The target is a bacterial dihydrodipicolinate synthase family protein.

Target sequence: MFDGLSAFPLTPMDGESVDLKSLGKLVSRAAEAGADSLGVLGSTGNYAYLSREERRTVLETAVGAANGVPVLAGVGAVRTRDVLAHAGDAHSAGASALLLAPVSYQKLSDAEVFGLFETVASESDLPVVVYDNPGTTGFSFSDDLLARIARIPGVASIKIPPPPSGEVAARISKLKPGLPEQVSLGISGDWVAAEALLAGCNVWYSVIAGVLPRHARTLVDHAIAGRRDLALADSEALEPLWSLFRTYGSLRVTAALAEDLGVVPSSALPLPLRGLDSRGREKVAEAIGQCNLEA

Starting binder sequence: SDYDDELTDEEYEAIAARIQRYLDEGKITQGQYNELISILDMVEYGYYNYEVLGYYYYYIYDGDPKSILEKLIDKVDSNYN

Here is the predicted structure of the unmutated complex.
Amino acid sequence: MFDGLSAFPLTPMDGESVDLKSLGKLVSRAAEAGADSLGVLGSTGNYAYLSREERRTVLETAVGAANGVPVLAGVGAVRTRDVLAHAGDAHSAGASALLLAPVSYQKLSDAEVFGLFETVASESDLPVVVYDNPGTTGFSFSDDLLARIARIPGVASIKIPPPPSGEVAARISKLKPGLPEQVSLGISGDWVAAEALLAGCNVWYSVIAGVLPRHARTLVDHAIAGRRDLALADSEALEPLWSLFRTYGSLRVTAALAEDLGVVPSSALPLPLRGLDSRGREKVAEAIGQCNLEA
Amino acid sequence: SDYDDELTDEEYEAIAARIQRYLDEGKITQGQYNELISILDMVEYGYYNYEVLGYYYYYIYDGDPKSILEKLIDKVDSNYN
């Protein structure tokens, strides 16, 4: 479950309510396309904007629709006791792993973050994925801190943010040797995923796979088989989407994409988040044409 | 310069042409070109996408998107001048 393709669908909304029917469809589509795991309640899943009850129903729906594909559950919260409550709900819903970012209002120290992971790993029955996402958490993991956390029993994987273009292989070569052999290294940022997999990442934690799982599956299959030219060509074919992900953000773009392709009825996001304006929507429609995309 | 000012069409085109020249001269890869253009577009659009900028801000540089773009451009020049 910590190798290959991890598909991260958005949490579709019907106005201010979670659209569980559409969520089930996104999860089922990714499972049928051969995703090795499904990630729900990630950043693209809007976990920070959902109540505990909403998160629990998202998890139950996703596990029910996953057809036996392991589900990773985002459990980030400001307080450690609430993280543990979300982890308990994830276990009860049948999730297979926890995705944990160090969420805070006040800035956390390295020792406080280490303690968070130590507590969650020791008190949870599920493996933990370390979620390094400084853009949303304001916390940056040093390589030393990542290596120390990776040695905590129960830590199974690390999800890292996209390195700069041209530095992906170097970043992975620097980080991976310091990690225990059994701890998987995963990449986020769909525009660097081909390069990261070819450079030795174990798993792609993928936003686009939540909408276009077959495109993502093909790319991963080529990368795992060592077909460098094919994997890079698969990624280049989606560059019009990657350009929009980089400029406008992957959450808002993937929501618009899912609506425009008819996979979900609405690109609504939980307030105060709003979807793309008319300019951004026109760009998504152009990219669909440029990439020749169909649901 | 004033980091909060909106780019004029002329300023945008001048920066875009400079980035294109780096690509044409082999100073950057296509991937680096695509990323620099996306950052330029963020400056033009006026919205911070920390999926891209977060790595630069939290691990490499310290600053806003326009400042980060300027530092990246300067780095290319210093590597080849």

Nothing here has been measured in an assay: all structures and effects on binding are a model's predictions.

Problem: How does G31S/S38R, in the binder's second helix, compare with the starting design, the initial reference?

Solution: It is predicted to bind far worse. In the reference, the binder's G31 backbone hydrogen-bonds to target S165, while S38 lies against target R246 and hydrogen-bonds to it. The variant cannot be placed reliably. An arginine beside R246 may be repelled, but neither mutation is tested alone.

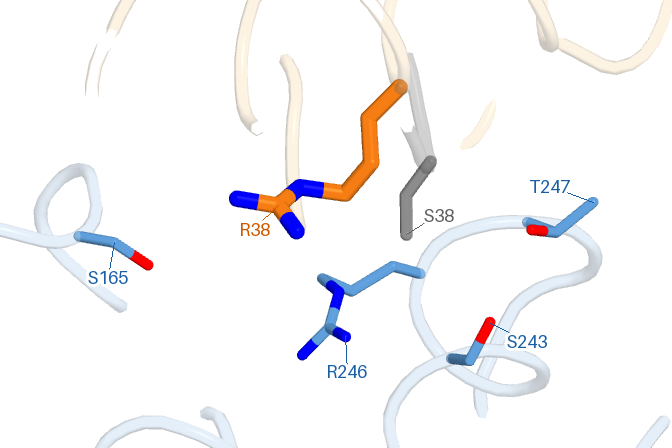
S38R is shown with target S165, S243, R246 and T247, the old side chain in gray, the new in orange and target residues in blue. The close-ups each come from a single predicted structure, whose polar contacts are dashed; the text follows the consensus of the predictions, so the two can differ.

Problem: What does N49F/E51Q do, changing the binder's third helix and the loop before it?

Solution: The calculation strongly disfavors it. Binder N49 originally hydrogen-bonds to the backbone of target F245 and R246, and binder E51 hydrogen-bonds to target S250 while touching W191. No dependable binding mode remains. Phenylalanine may crowd the loop, or glutamine may suit S250 less well than a carboxylate does.

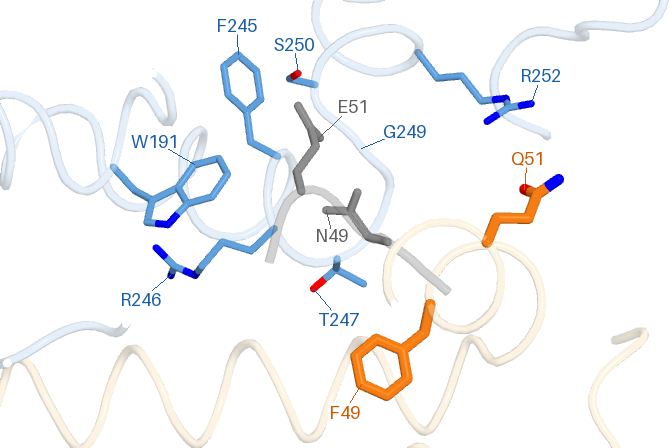
N49F/E51Q is overlaid on the reference pose near target W191, F245, R246 and S250.

Problem: How does E35Y, in the binder's second helix, fare?

Solution: Predicted binding is much worse. Glutamate hydrogen-bonds to the backbone of target S165, whereas tyrosine rests against target P164. Binder Y55 also loses contact with target P163, and binder Y59 its hydrogen bond to target F141. The bulky ring may disturb how the third helix sits.

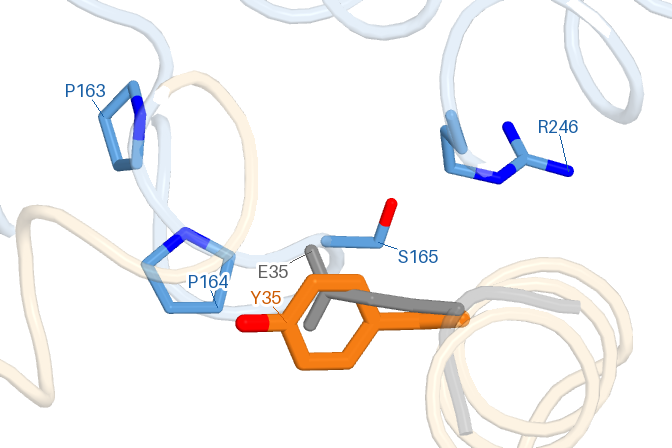
E35Y appears beside target P163, P164, S165 and R246.

Problem: What is the effect of Y58N in the binder's third helix?

Solution: It is predicted to bind better and becomes the reference. Tyrosine's contacts with target P134 and G138 give way to a hydrogen bond with S140, suggesting that a short polar side chain suits this loop. Binder Y45 gains contacts with target T247 and K283, although binder Y47 and Y59 lose hydrogen bonds to target R252 and D132, respectively.

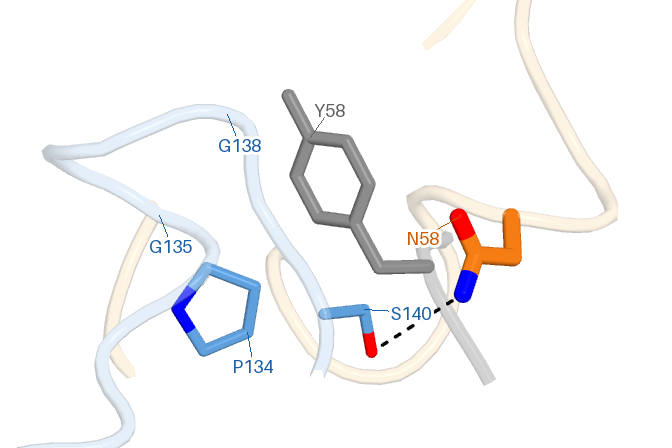
Y58N is shown with target P134, G135, G138 and S140.

Problem: With N58 in place, how does S38Q in the binder's second helix compare?

Solution: It is heavily disfavored by the calculation. Serine hydrogen-bonds to target R246 and, through its backbone, to T247. With glutamine, the binder's placement becomes uncertain. Glutamine can also form hydrogen bonds, so its extra length is the likelier difficulty.

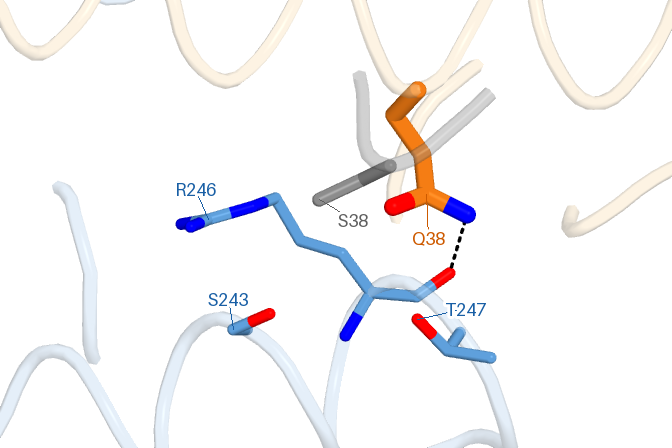
S38Q is drawn next to target S243, R246 and T247.

Problem: What happens with G31H/S38T in the same binder helix?

Solution: The variant is predicted to bind far worse. The reference's hydrogen bonds to target S165, R246 and T247 give way to a complex too uncertain to interpret. Every replacement of S38 tried is larger than serine, which fits a cramped site, but histidine at 31 could also be responsible here.

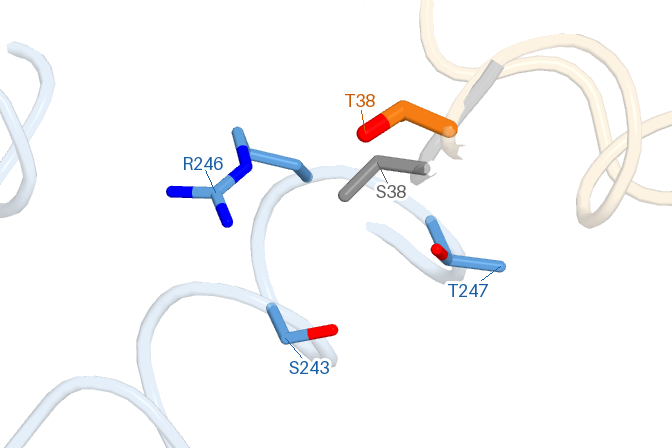
S38T is shown near target S243, R246 and T247.

Problem: How does the calculation judge M42Y, further along the binder's second helix?

Solution: It strongly disfavors the mutation. Methionine lies against target T247, while the tyrosine variant finds no convincing position on the target. A rigid ring may not fit where a flexible chain does.

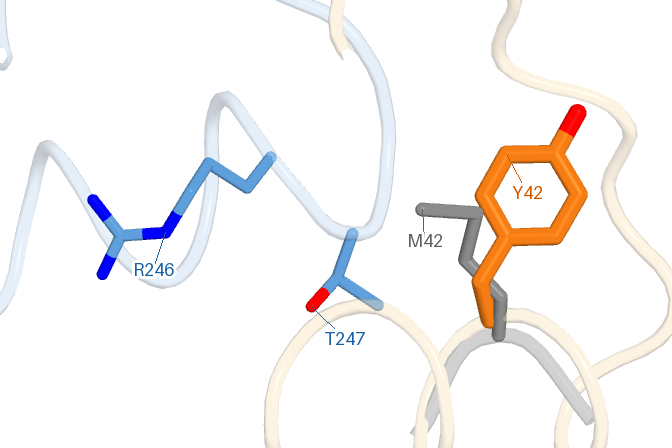
M42Y appears with target R246 and T247.

Problem: What does M42I do at that binder position?

Solution: It too is predicted to bind much worse. Isoleucine still touches target T247, but binder Y45 trades its hydrogen bond with target K283 for one with R279, and binder E51 exchanges contact with target W191 for G249. Hydrophobicity alone seems insufficient; methionine's unbranched shape may help its neighbors sit well.

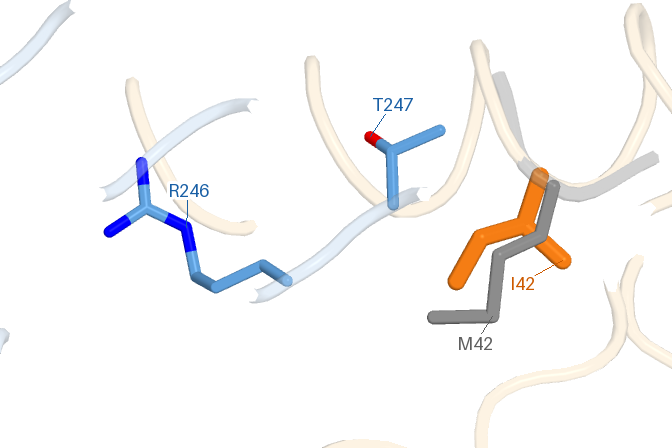
M42I is drawn beside target R246 and T247.

Problem: How does Y55L, in the binder's third helix, compare with the reference?

Solution: The calculation disfavors it by a wide margin. Tyrosine rests on target P164 and hydrogen-bonds to E167; with leucine, no reliable complex emerges. Aromatic rings stack well on proline, and leucine may lack the flat face needed here.

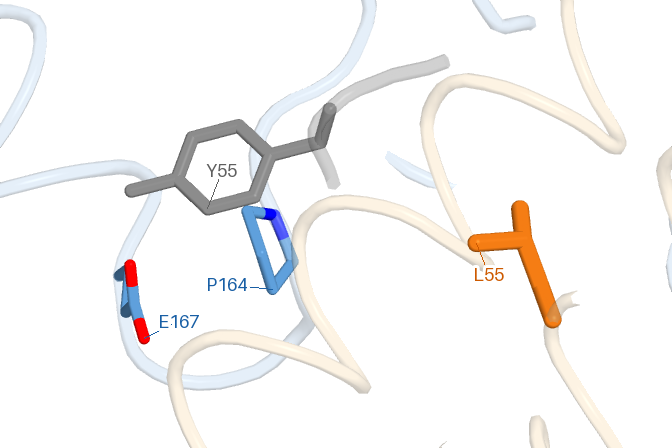
Y55L is overlaid on the reference pose beside target P164 and E167.

Problem: What follows from E35D/Y61G, in the binder's second helix and the loop after its third?

Solution: The pair is favored by the calculation and is carried forward. Aspartate keeps glutamate's contact with target P164 but gives up S165, so losing S165 is unlikely to explain the E35Y result by itself. Binder Q32 moves its hydrogen bonding from target S165 to E167, and binder Y47 gains contacts with target R252 and L276. Position 61 has no lasting target contact before or after, yet neither mutation can be credited separately.

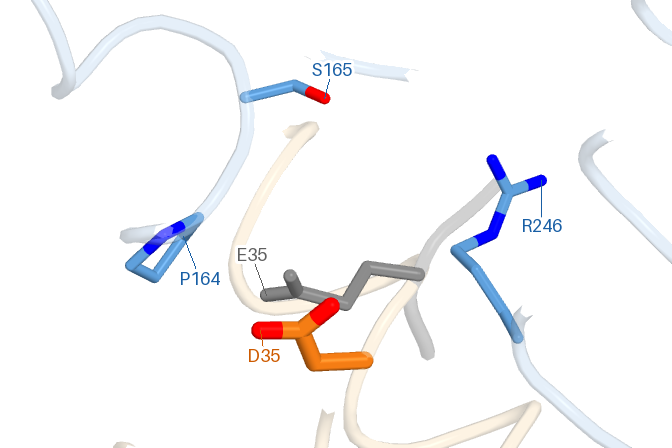
E35D is shown with target P164, S165 and R246.

Problem: How does Q30K, in the binder's second helix, affect the new reference?

Solution: Predicted binding is about the same, and Q30 stays. Neither glutamine nor lysine consistently touches the target, which probably explains why the added charge matters little.

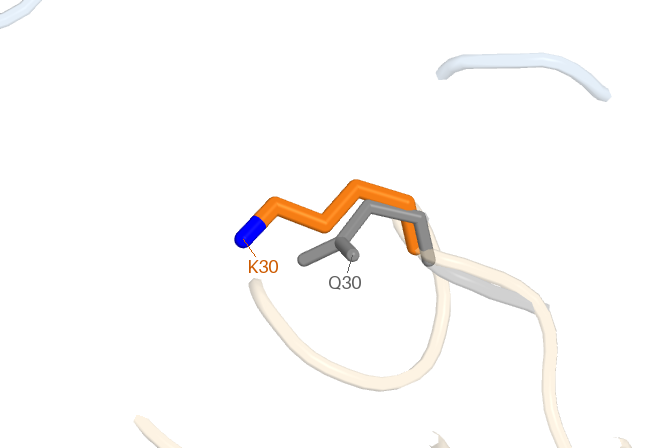
Q30K is shown with no target residue near enough to draw.

Problem: What is the result of V52F in the binder's third helix?

Solution: The calculation has no clear preference, so V52 is retained. Both side chains contact target W191 and R246, although the binder shifts with phenylalanine. Binder D35 gains hydrogen bonds to target S165, while binder Q32 loses its bond to target E167. These and other exchanges may roughly cancel.

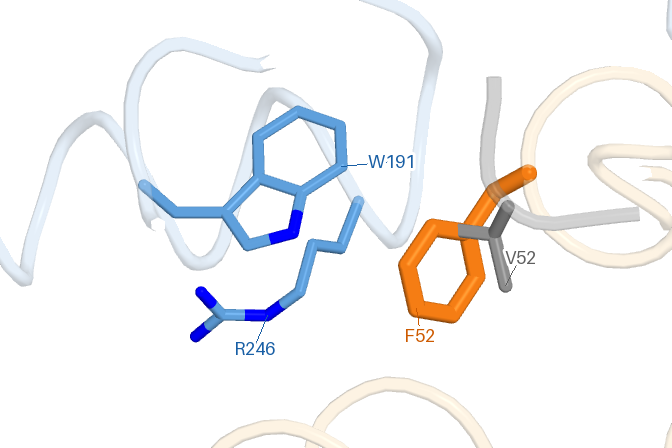
V52F appears next to target W191 and R246.

Problem: How does V52I at the same binder position fare?

Solution: It is predicted to bind worse. Isoleucine touches target W191 and R246 just as valine does, so the contacts do not explain the result. Nor does size alone, since the larger phenylalanine is tolerated.

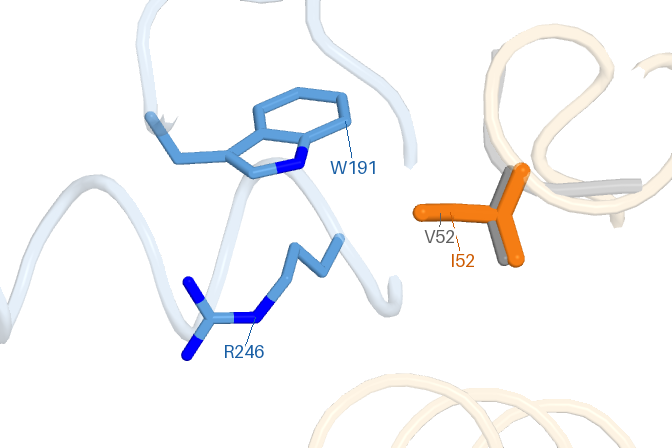
V52I is drawn with target W191 and R246.

Problem: What does Y47W do in the loop between the binder's second and third helices?

Solution: It is disfavored by the calculation. Tyrosine contacts target Y248, R252, L276 and D277, hydrogen-bonding to both the backbone and side chain of D277. Tryptophan keeps only Y248 and R252. The tyrosine hydroxyl probably provides an anchor that new hydrogen bonds elsewhere, to target S165 and E239, do not replace.

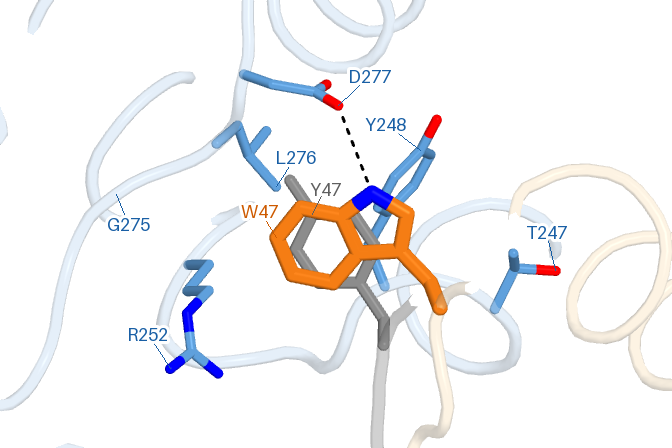
Y47W is shown among target Y248, R252, L276 and D277.

Problem: How does E13D/N49G, in the binder's first helix and that same loop, compare?

Solution: It is predicted to bind better and becomes the reference. Glycine gives up asparagine's hydrogen bonds to the backbone of target F245 and R246, and only grazes R246 through G249. However, binder Y50 gains contact with target G249 and a hydrogen bond to S250, and binder Y45 regains a hydrogen bond to target K283. Glycine may give the loop room to settle, though a contribution from D13, which makes no persistent target contact, cannot be excluded.

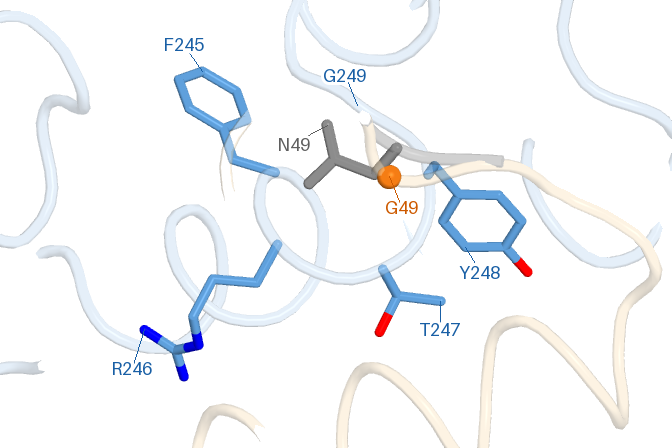
N49G appears alongside target F245 through G249.

Problem: What is the effect of Y55F in the binder's third helix?

Solution: Predicted binding is essentially unchanged, and the reference keeps Y55. Both rings lie against target P162, P163 and P164. Together with Y55L, tried on an earlier reference, this suggests that the ring matters more than its hydroxyl.

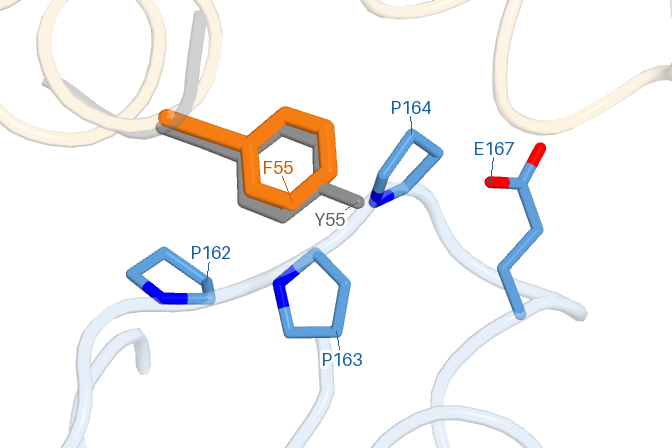
Y55F is shown with target P162, P163, P164 and E167.

Problem: How does M42N/N58Y, in the binder's second and third helices, fare?

Solution: It is predicted to bind far worse. In the reference, M42 touches target T247 and N58 hydrogen-bonds to target S140; the variant has no trustworthy placement. Both mutations may contribute, since other replacements of M42 are disfavored and asparagine is preferred to tyrosine at 58 when compared alone.

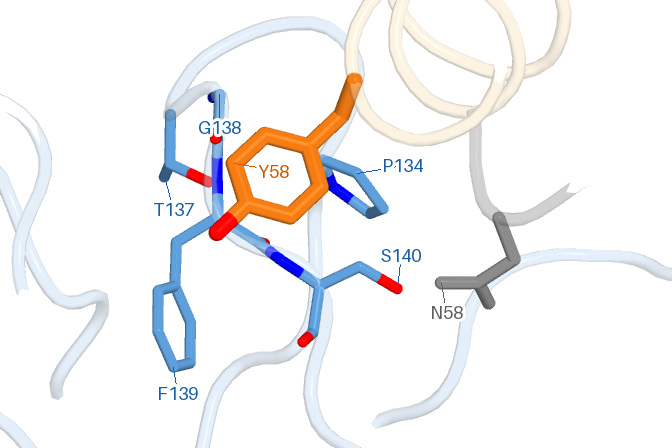
N58Y is overlaid on the reference pose near target P134, G138 and S140.

The best design overall carries E13D/E35D/N49G/Y58N/Y61G. It is predicted to bind far better than the start, and its interface is modelled with confidence.

Final binder sequence: SDYDDELTDEEYDAIAARIQRYLDEGKITQGQYNDLISILDMVEYGYYGYEVLGYYYNYIGDGDPKSILEKLIDKVDSNYN

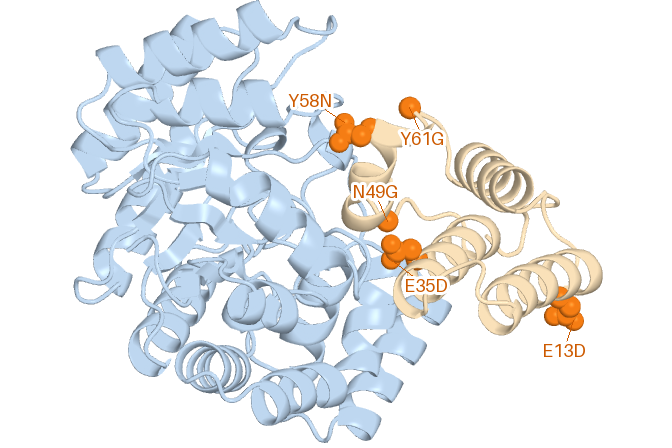
The whole final complex shows the target in pale blue, the binder in pale orange and side chains that differ from the start as orange spheres.

In the binder's second helix, the predictions favor a small serine at 38 against target R246 and a flexible methionine at 42 against target T247. On either side, binder Q32 and Y45 hydrogen-bond to target E167 and K283, respectively. In the following loop, tyrosine is preferred at 47, where it reaches target D277. Aspartate at 35 and glycine at 49 are also favored, each only as part of a double mutation.

In the third helix, the predictions favor an aromatic ring at 55 against the target's prolines 162 to 164, and a short polar asparagine at 58 for target S140. Valine or phenylalanine serves at 52, against target W191 and R246. Binder Y50 and E51 both hydrogen-bond to target S250 in the model, although neither is varied alone.

The calculations argue against enlarging binder S38, placing a branched or aromatic side chain at 42, and using tyrosine at 35, tryptophan at 47, isoleucine at 52 or leucine at 55.